Antibody Binding to the Anti-Sigma F Factor Antagonist

The site on the clostridial anti-sigma F factor antagonist posed a problem of mixed chemistry. Its loops placed acidic groups near an aromatic ring, while its helices offered small polar residues, aliphatic side chains and positive charges. An antibody Fv had to cover the nonpolar surface while finding partners for the polar groups it removed from water.

Target sequence: MKFIFDKQGDTLIVHMQGELDHHSSVSFRNALEGMINKTNAKKLLLDFKGVPFMDSSGVGVIIGRYKSISQRGGQVWVTNLSPQVKKVMEVSGLFNIIKVRK

Starting Fv: VH: QVQLVQSGAEVKKPGASVKVSCKASGYTNDEYGINWVRQAPGQGLEWMGWIFPIGGSANYAQKVQGRVTMTADTSTSTAYMDLRSLRSDDTAVYYCARPVDNPDGGGMAVWGQGTTVTVSS VL: DIVMTQTPLSLSVTPGQPASISCKSSQSVLTKLGDTRLYWYLQKPGQPPQLLIYKASNRDSGVPDRFSGSGSGTDFTLKISRVEAEDVGIYYCMQRYSASPTFGQGTKVEIK

The predicted pose of the binder on its target:
């Protein structure tokens, strides 16, 4: 899994490429926390355009970043969800804590 | 090393409820989902649901939807499965399971020892 | 739900002989990027299940190389090249493609 960080204003944007599963989640979590801390970001946008599949391990990474950003008074958004990724987020209840951005 | 230690055996009557606990020891990362799987005597494994301790996000199997609640207490590293309106066919060993921490494992790689729940009239 | 069907449901093997277990899914468990979301577990007598194979063909840490998984799409096979006494138990396939994992019925492996 590859990711590219971009900052636009006060928003840290993460462009992801690959599948978000148990294997990719460990390194992704660590890289994302590092960049959030380095930039002191309060707004996080996760771009799923390059992510056709996510399992329950991906749910855990998103929840953890929500906790991290919320402790700073911030918010997490997701965008460009595939039908499979959207379904996993729906059944897991993630849309109760994160928002979709068009 | 992560270990999952479950609460002890339970004997219940039909219509009662049971709450099984699953405590993680040795490691306390609460970003991993905790799965619950049961096994009736002489039968196969049946997935019941998963919960993420952070945020309390859960997904339940259709067969137990409406009768099960999964919760977690991150301060004690403990997950709970509460099954209500018990029937005799809920007699089973109940397992909790989660992924390993390293990237090579996945799914349900770490299992608790199991909790026997007997429902008898 | 994705239905997982194992054959045979029971297998009696002479020690040192090979064993083969089939698992078929009711729909493909292959992702667009080529990952197969199929897992194999062994439940030894009196023990919780233990992971053997992840993503159809990868042995979990510490699993002997006499165990091998193969297949893609909907048809999967677990092979034991030489069955040993410690391999006795019930073998399950599981899919983790959908949000709700499901197990096969199990295959009991015994020694003759």
């Amino acid at each position: 899994m590859k990711f590219i960080f971009d900052k636009q204003g006060d928003t840290l944007i993460v462009h992801m490429q690959g599948e978000l599963d148990h294997h990719s989640s460990v390194s992704f979590r660590n890289a994302l926390e590092g960049m959030i801390n380095k930039t002191n970001a309060k707004k996080l946008l996760l771009d799923f355009k390059g992510v056709p599949f996510m399992d329950s391990s991906g749910v855990g990474v998103i929840i953890g970043r929500y906790k991290s950003i919320s402790q700073r008074g911030g918010q997490v958004w997701v965008t460009n969800l595939s039908p499979q990724v959207k379904k996993v987020m729906e059944v897991s209840g993630l849309f109760n804590i994160i928002k979709v951005r068009k | 090393q992560v270990q999952l230690v479950q609460s002890g055996a339970e004997v219940k009557k039909p219509g009662a409820s049971v709450k099984v606990s699953c405590k993680a020891s040795g490691y306390t990362n609460d970003e991993y989902g905790i799965n619950w799987v049961r096994q009736a005597p002489g039968q196969g494994l049946e997935w019941m649901g998963w919960i993420f301790p952070i945020g309390g996000s859960a997904n339940y199997a259709q067969k137990v939807q409406g009768r099960v609640t999964m919760t977690a207490d991150t301060s004690t590293s403990t997950a709970y499965m509460d099954l209500r309106s018990l029937r005799s066919d809920d007699t089973a060993v109940y397992y909790c399971a989660r992924p390993v921490d390293n990237p090579d494992g996945g799914g349900m790689a770490v299992w608790g020892q199991g909790t026997t729940v007997t429902v008898s009239s | 739900d994705i239905v997982m069907t194992q054959t045979p449901l029971s297998l009696s093997v002479t020690p040192g002989q090979p064993a083969s277990i089939s698992c078929k899914s009711s729909q493909s468990v292959l992702t667009k990027l080529g990952d197969t979301r199929l897992y194999w577990y062994l439940q030894k007598p009196g023990q919780p299940p233990q992971l053997l194979i992840y993503k159809a063909s990868n042995r979990d840490s510490g699993v002997p190389d006499r165990f091998s998984g193969s297949g893609s799409g909907t048809d999967f096979t677990l092979k034991i090249s030489r069955v040993e006494a410690e391999d006795v138990g019930i073998y399950y396939c599981m899919q983790r493609y959908s949000a709700s994992p499901t197990f096969g019925q199990g295959t009991k492996v015994e020694i003759k």

All structures and binding effects described here were predicted by computation, and none was measured in an experiment. Antibody residues are marked HC (heavy chain) or LC (light chain) and numbered sequentially along each chain; unmarked residues belong to the target. The starting Fv served as the first running best.

1. The first mutant combined HC Ser57Thr with LC Tyr97Glu. The direction of predicted binding was sharply downward. HC Ser57 had hydrogen-bonded to the Ser92 backbone, and LC Tyr97 had rested against Phe53. The mutant could not be placed reliably on the target, so its contacts were unknown. Exchanging an aromatic ring for a charge beside Phe53 was plausibly costly, but neither mutation was tested alone.

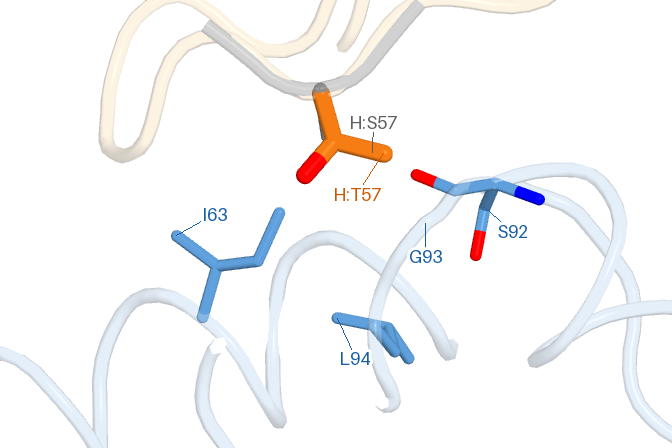
HC Ser57Thr laid onto the starting pose near target Ile63, Ser92, Gly93 and Leu94, with the old side chain gray, the new one orange and target residues blue. The close-ups each come from a single predicted structure, whose polar contacts are dashed; the text follows the consensus of the predictions, so the two can differ.

2. When HC Val100Gly and LC Asp35Asn were introduced, predicted affinity rose greatly, and this mutant became the running best. HC Gly100 preserved the backbone hydrogen bond to His22. LC Asp35 had held a negative charge near Glu19 and Asp21, whereas the neutral asparagine hydrogen-bonded to Glu19. Relief of repulsion, greater backbone freedom in CDR-H3, or both could have contributed.

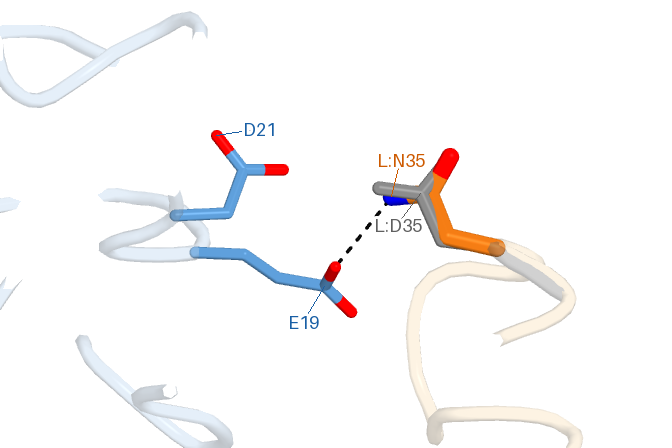
LC Asp35Asn with target Glu19 and Asp21.

3. The modelled interaction between the target and the HC Phe52Ile mutant benefited greatly, making it the running best. Phenylalanine had touched Ser56, Val59, Gly60 and Ile63, while isoleucine reached only Ser56. Elsewhere, HC Pro103 and HC Asp104 gained contacts with His23 and HC Glu31 met Gly60, although LC Arg37 lost its salt bridge to Asp55. The smaller side chain may have let the antibody settle more comfortably against the helix.

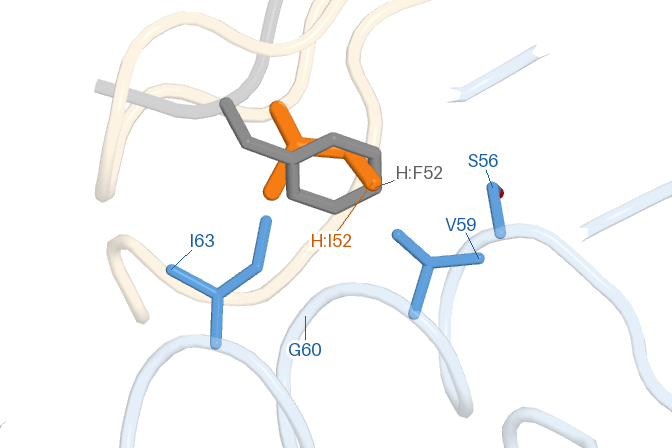
HC Phe52Ile with target Ser56, Val59, Gly60 and Ile63.

4. HC Gly100Tyr was paired with LC Tyr97Asn. Predicted binding moved downward, and the pair was dropped. HC Tyr100 still bonded to His22 through its backbone, but neighbouring hydrogen bonds to His23 disappeared. LC Tyr97 had lain against Phe53 and Gln84, with a backbone hydrogen bond to the latter; asparagine scarcely reached either. Lost aromatic packing or added bulk in CDR-H3 could have been responsible.

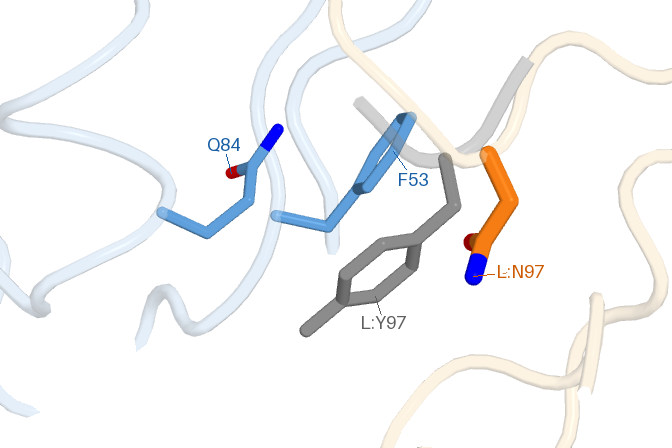
LC Tyr97Asn with target Phe53 and Gln84.

5. With HC Trp50Ser and HC Asp104Tyr in the binder, computed affinity fell steeply, and the running best stood. HC Trp50 had covered Ser56 and Ser92, whereas serine made no lasting contact. HC Tyr104 kept the aspartate's hydrogen bond and packing with His23. Removal of the broad indole ring seemed the likelier cause, although the mutations were not separated.

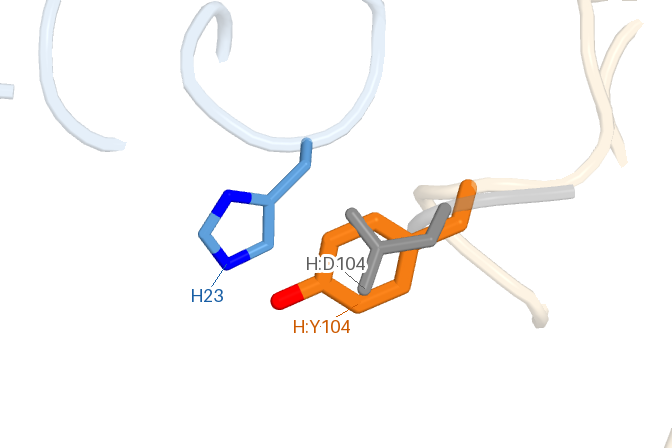
HC Asp104Tyr with target His23.

6. For the mutant bearing HC Asp104Asn and LC Tyr97Trp, the predicted interaction was essentially unaffected, and neither mutation was kept. HC Asn104 gave up the hydrogen bond to His23, and LC Trp97 held on to Gln84 but left Phe53. These losses were apparently cheap, or were offset by the larger ring.

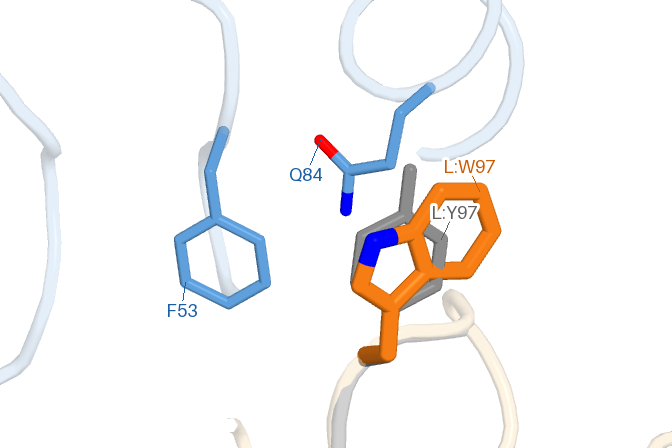
LC Tyr97Trp with target Phe53 and Gln84.

7. The next mutant carried HC Asn59Met and HC Pro103Thr. Predicted binding went sharply downward, so both were discarded. HC Met59 touched Val91 as asparagine had. HC Pro103 had packed against His23 and shared a main-chain hydrogen bond with it, but threonine only grazed His22 and His23, and HC Asp104 lost its hydrogen bond too. Proline may have held the loop in shape, though a cost from methionine could not be excluded.

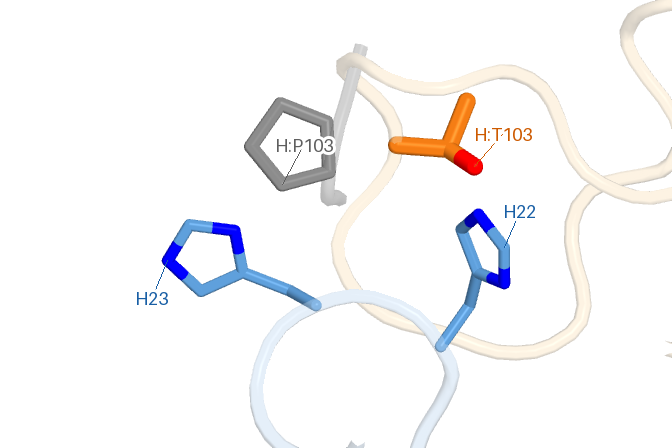
HC Pro103Thr with target His22 and His23.

8. When LC Thr31Lys and LC Arg96Lys were put in, expected affinity fell greatly, and neither was retained. LC Thr31 had hydrogen-bonded to Glu19 and touched Phe53; lysine there found no stable partner despite the nearby acid. LC Lys96 preserved the salt bridge to Asp55 but not the packing. Contacts with Pro52 and Val88 also lapsed. The result suggested that complementary charge could not replace a close fit.

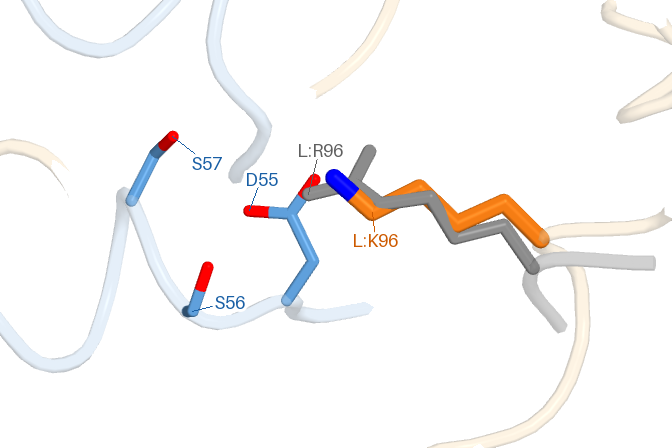
LC Arg96Lys with target Asp55, Ser56 and Ser57.

9. The modelled interaction of the HC Tyr32Leu and HC Ala58Asp mutant was little affected, and the running best remained. Leucine lay against His22 as tyrosine had, so an aromatic ring appeared unnecessary. HC position 58 only brushed Val91 and Ser92 with either side chain.

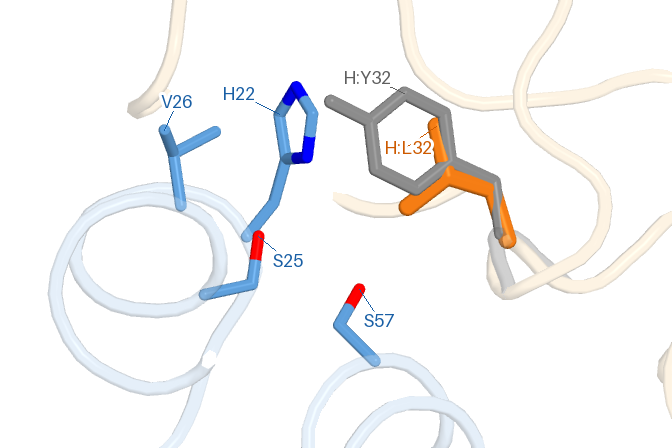
HC Tyr32Leu with target His22, Ser25, Val26 and Ser57.

10. HC Glu31Trp came together with LC Lys32Tyr. Predicted binding showed no clear shift, and the pair was set aside. HC Trp31 exchanged salt bridges to Arg29 and Arg65 for a hydrogen bond to Ser25 and wider packing that took in Val26, Ser57 and Val61. LC Tyr32 stayed on Pro52 and bonded to the Lys49 backbone, while HC Ile54 left Ile63 and Lys67. Gains and losses may have cancelled.

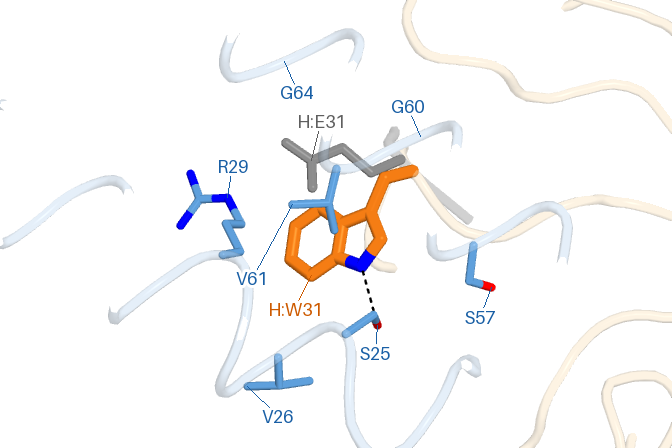
HC Glu31Trp with target Ser25, Val26, Arg29, Ser57, Gly60, Val61 and Gly64.

11. When LC Lys32Ser was introduced, predicted affinity held, leaving the running best in place. Lysine had leaned on Pro52, which serine hardly reached, so this contact probably contributed little.

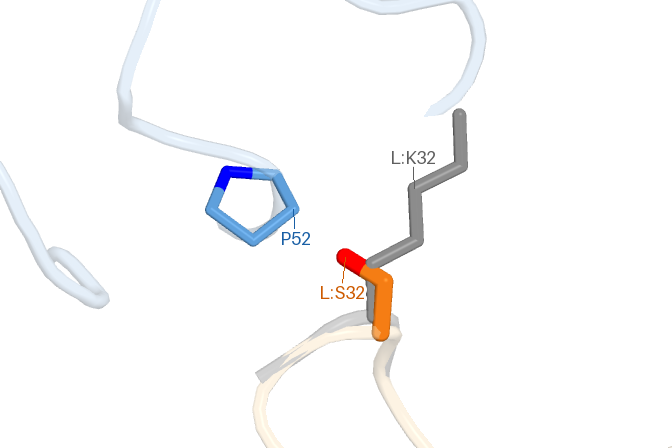
LC Lys32Ser with target Pro52.

12. The computed interaction with the LC Leu30Val mutant was about the same, and the mutation was not adopted. Neither side chain made persistent contact with the target, consistent with a conservative change outside the interface.

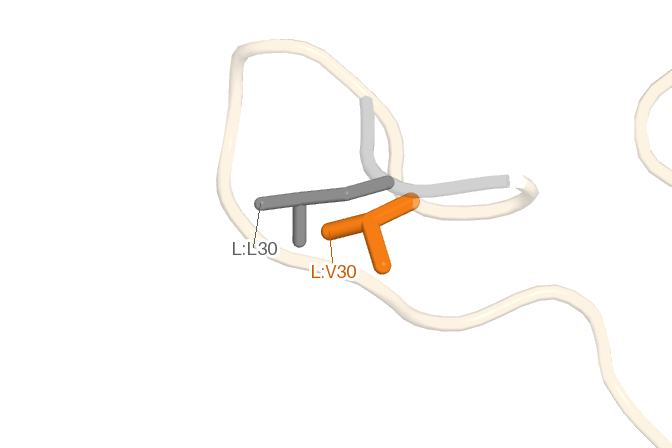
LC Leu30Val, with no target residue close enough to be drawn.

13. LC Arg96Gly was tested alone. The direction of predicted binding was upward, and the mutant became the running best. Arginine had formed a salt bridge with Asp55, whereas glycine merely skimmed Phe53. Across the interface, HC Gly33 gained a backbone hydrogen bond to Ser57, HC Glu31 reached Val61 and HC Ile54 reached Gly60, although hydrogen bonds to His23 were lost. Burying charged groups costs hydration, so the bridge may have been worth less than the adjustment its removal allowed.

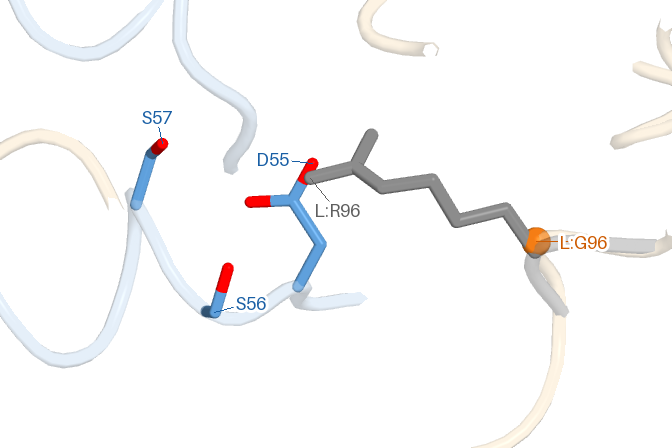
LC Arg96Gly with target Asp55, Ser56 and Ser57.

14. With LC Leu33Asn in the binder, expected affinity held, and leucine was retained. Both side chains touched Glu19 and Pro52, and asparagine replaced packing against Gly18 with a hydrogen bond to its backbone. The exchange appeared roughly even.

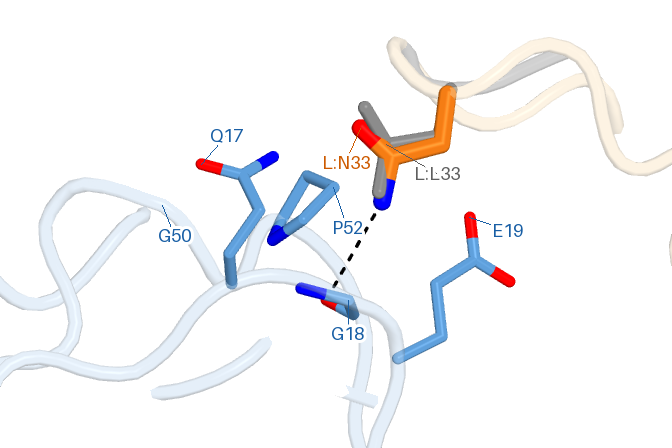
LC Leu33Asn with target Gln17, Gly18, Glu19, Gly50 and Pro52.

15. The predicted interaction with the LC Asn35Asp mutant was largely unaffected, and asparagine stayed. This reversion replaced the hydrogen bond to Glu19 with a close approach of like charges. HC Gly100 and HC Gly106 lost their bonds to His22, while HC Tyr32 gained one. The contacts did not explain the tolerance. It hinted that HC Val100Gly had mattered more in mutant 2, although the background had since changed.

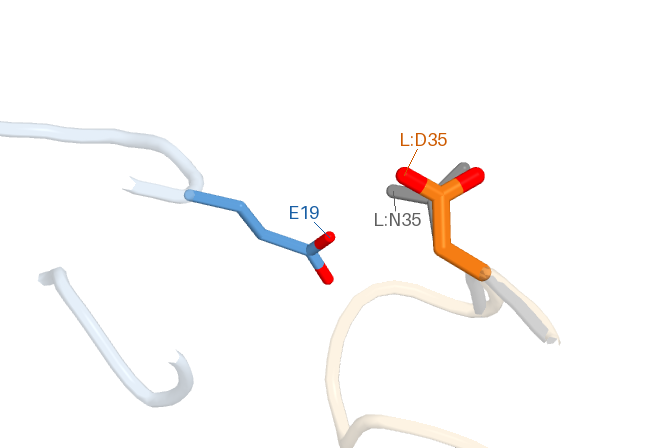
LC Asn35Asp with target Glu19.

16. LC Leu33Arg placed a positive charge in CDR-L1. Predicted binding moved in no clear direction, and the running best was unchanged. Arginine kept leucine's contacts with Gly18, Glu19 and Pro52 and bonded to the Gly50 backbone. LC Lys55 gained a salt bridge to Asp21, but HC Gly100 and HC Gly106 released His22, perhaps offsetting the additions.

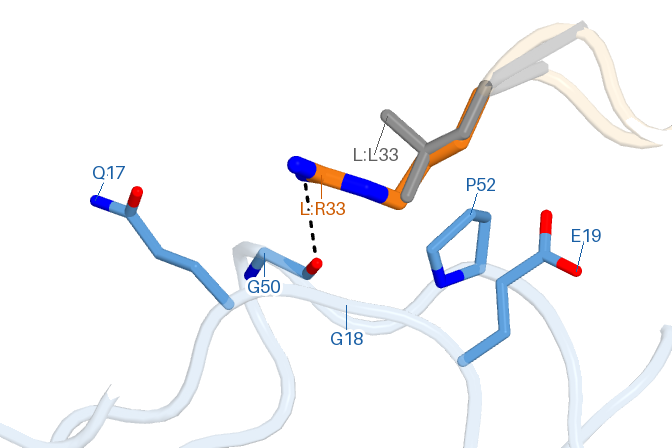
LC Leu33Arg with target Gln17, Gly18, Glu19, Gly50 and Pro52.

The best design overall was mutant 13, which carried HC Phe52Ile, HC Val100Gly, LC Asp35Asn and LC Arg96Gly and was predicted to bind far better than the starting Fv.

Final Fv: VH: QVQLVQSGAEVKKPGASVKVSCKASGYTNDEYGINWVRQAPGQGLEWMGWIIPIGGSANYAQKVQGRVTMTADTSTSTAYMDLRSLRSDDTAVYYCARPGDNPDGGGMAVWGQGTTVTVSS VL: DIVMTQTPLSLSVTPGQPASISCKSSQSVLTKLGNTRLYWYLQKPGQPPQLLIYKASNRDSGVPDRFSGSGSGTDFTLKISRVEAEDVGIYYCMQGYSASPTFGQGTKVEIK

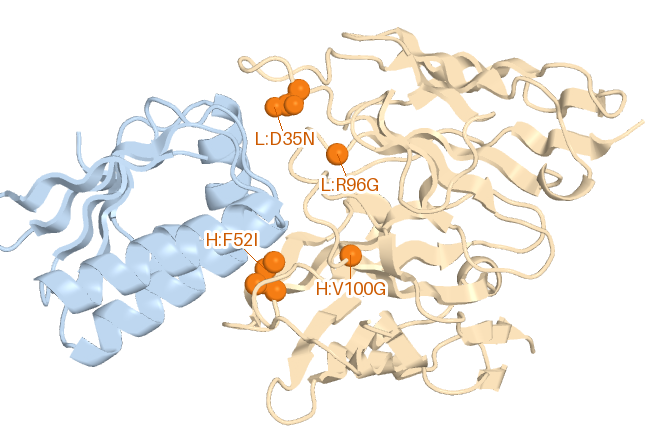
The final complex, with the target pale blue, the binder pale orange and side chains that differ from the start as orange spheres.

The predictions favored a binder that fitted this site without crowding it. HC Trp50, HC Ile52 and HC Ile54 covered the helical surface, HC Glu31 paired with Arg29 and Arg65, and the CDR-H3 backbone bonded to His22. LC Thr31, LC Asn35 and LC Arg37 met the acidic loop, while LC Tyr97 lay against Phe53 and Gln84. The clearest preferences were for smaller residues: isoleucine over phenylalanine at HC 52 and glycine over arginine at LC 96.

Paired mutations pointed, less certainly, to tryptophan at HC 50, glycine at HC 100, proline at HC 103, threonine at LC 31 and an aromatic ring at LC 97. On the same evidence, the changes to avoid were trimming those aromatics, adding bulk at HC 100, removing the proline and placing a long cation at LC 31. LC 30, 32, 33 and 35 tolerated the single mutations tried, and extra contacts or complementary charges alone did not ensure better predicted binding.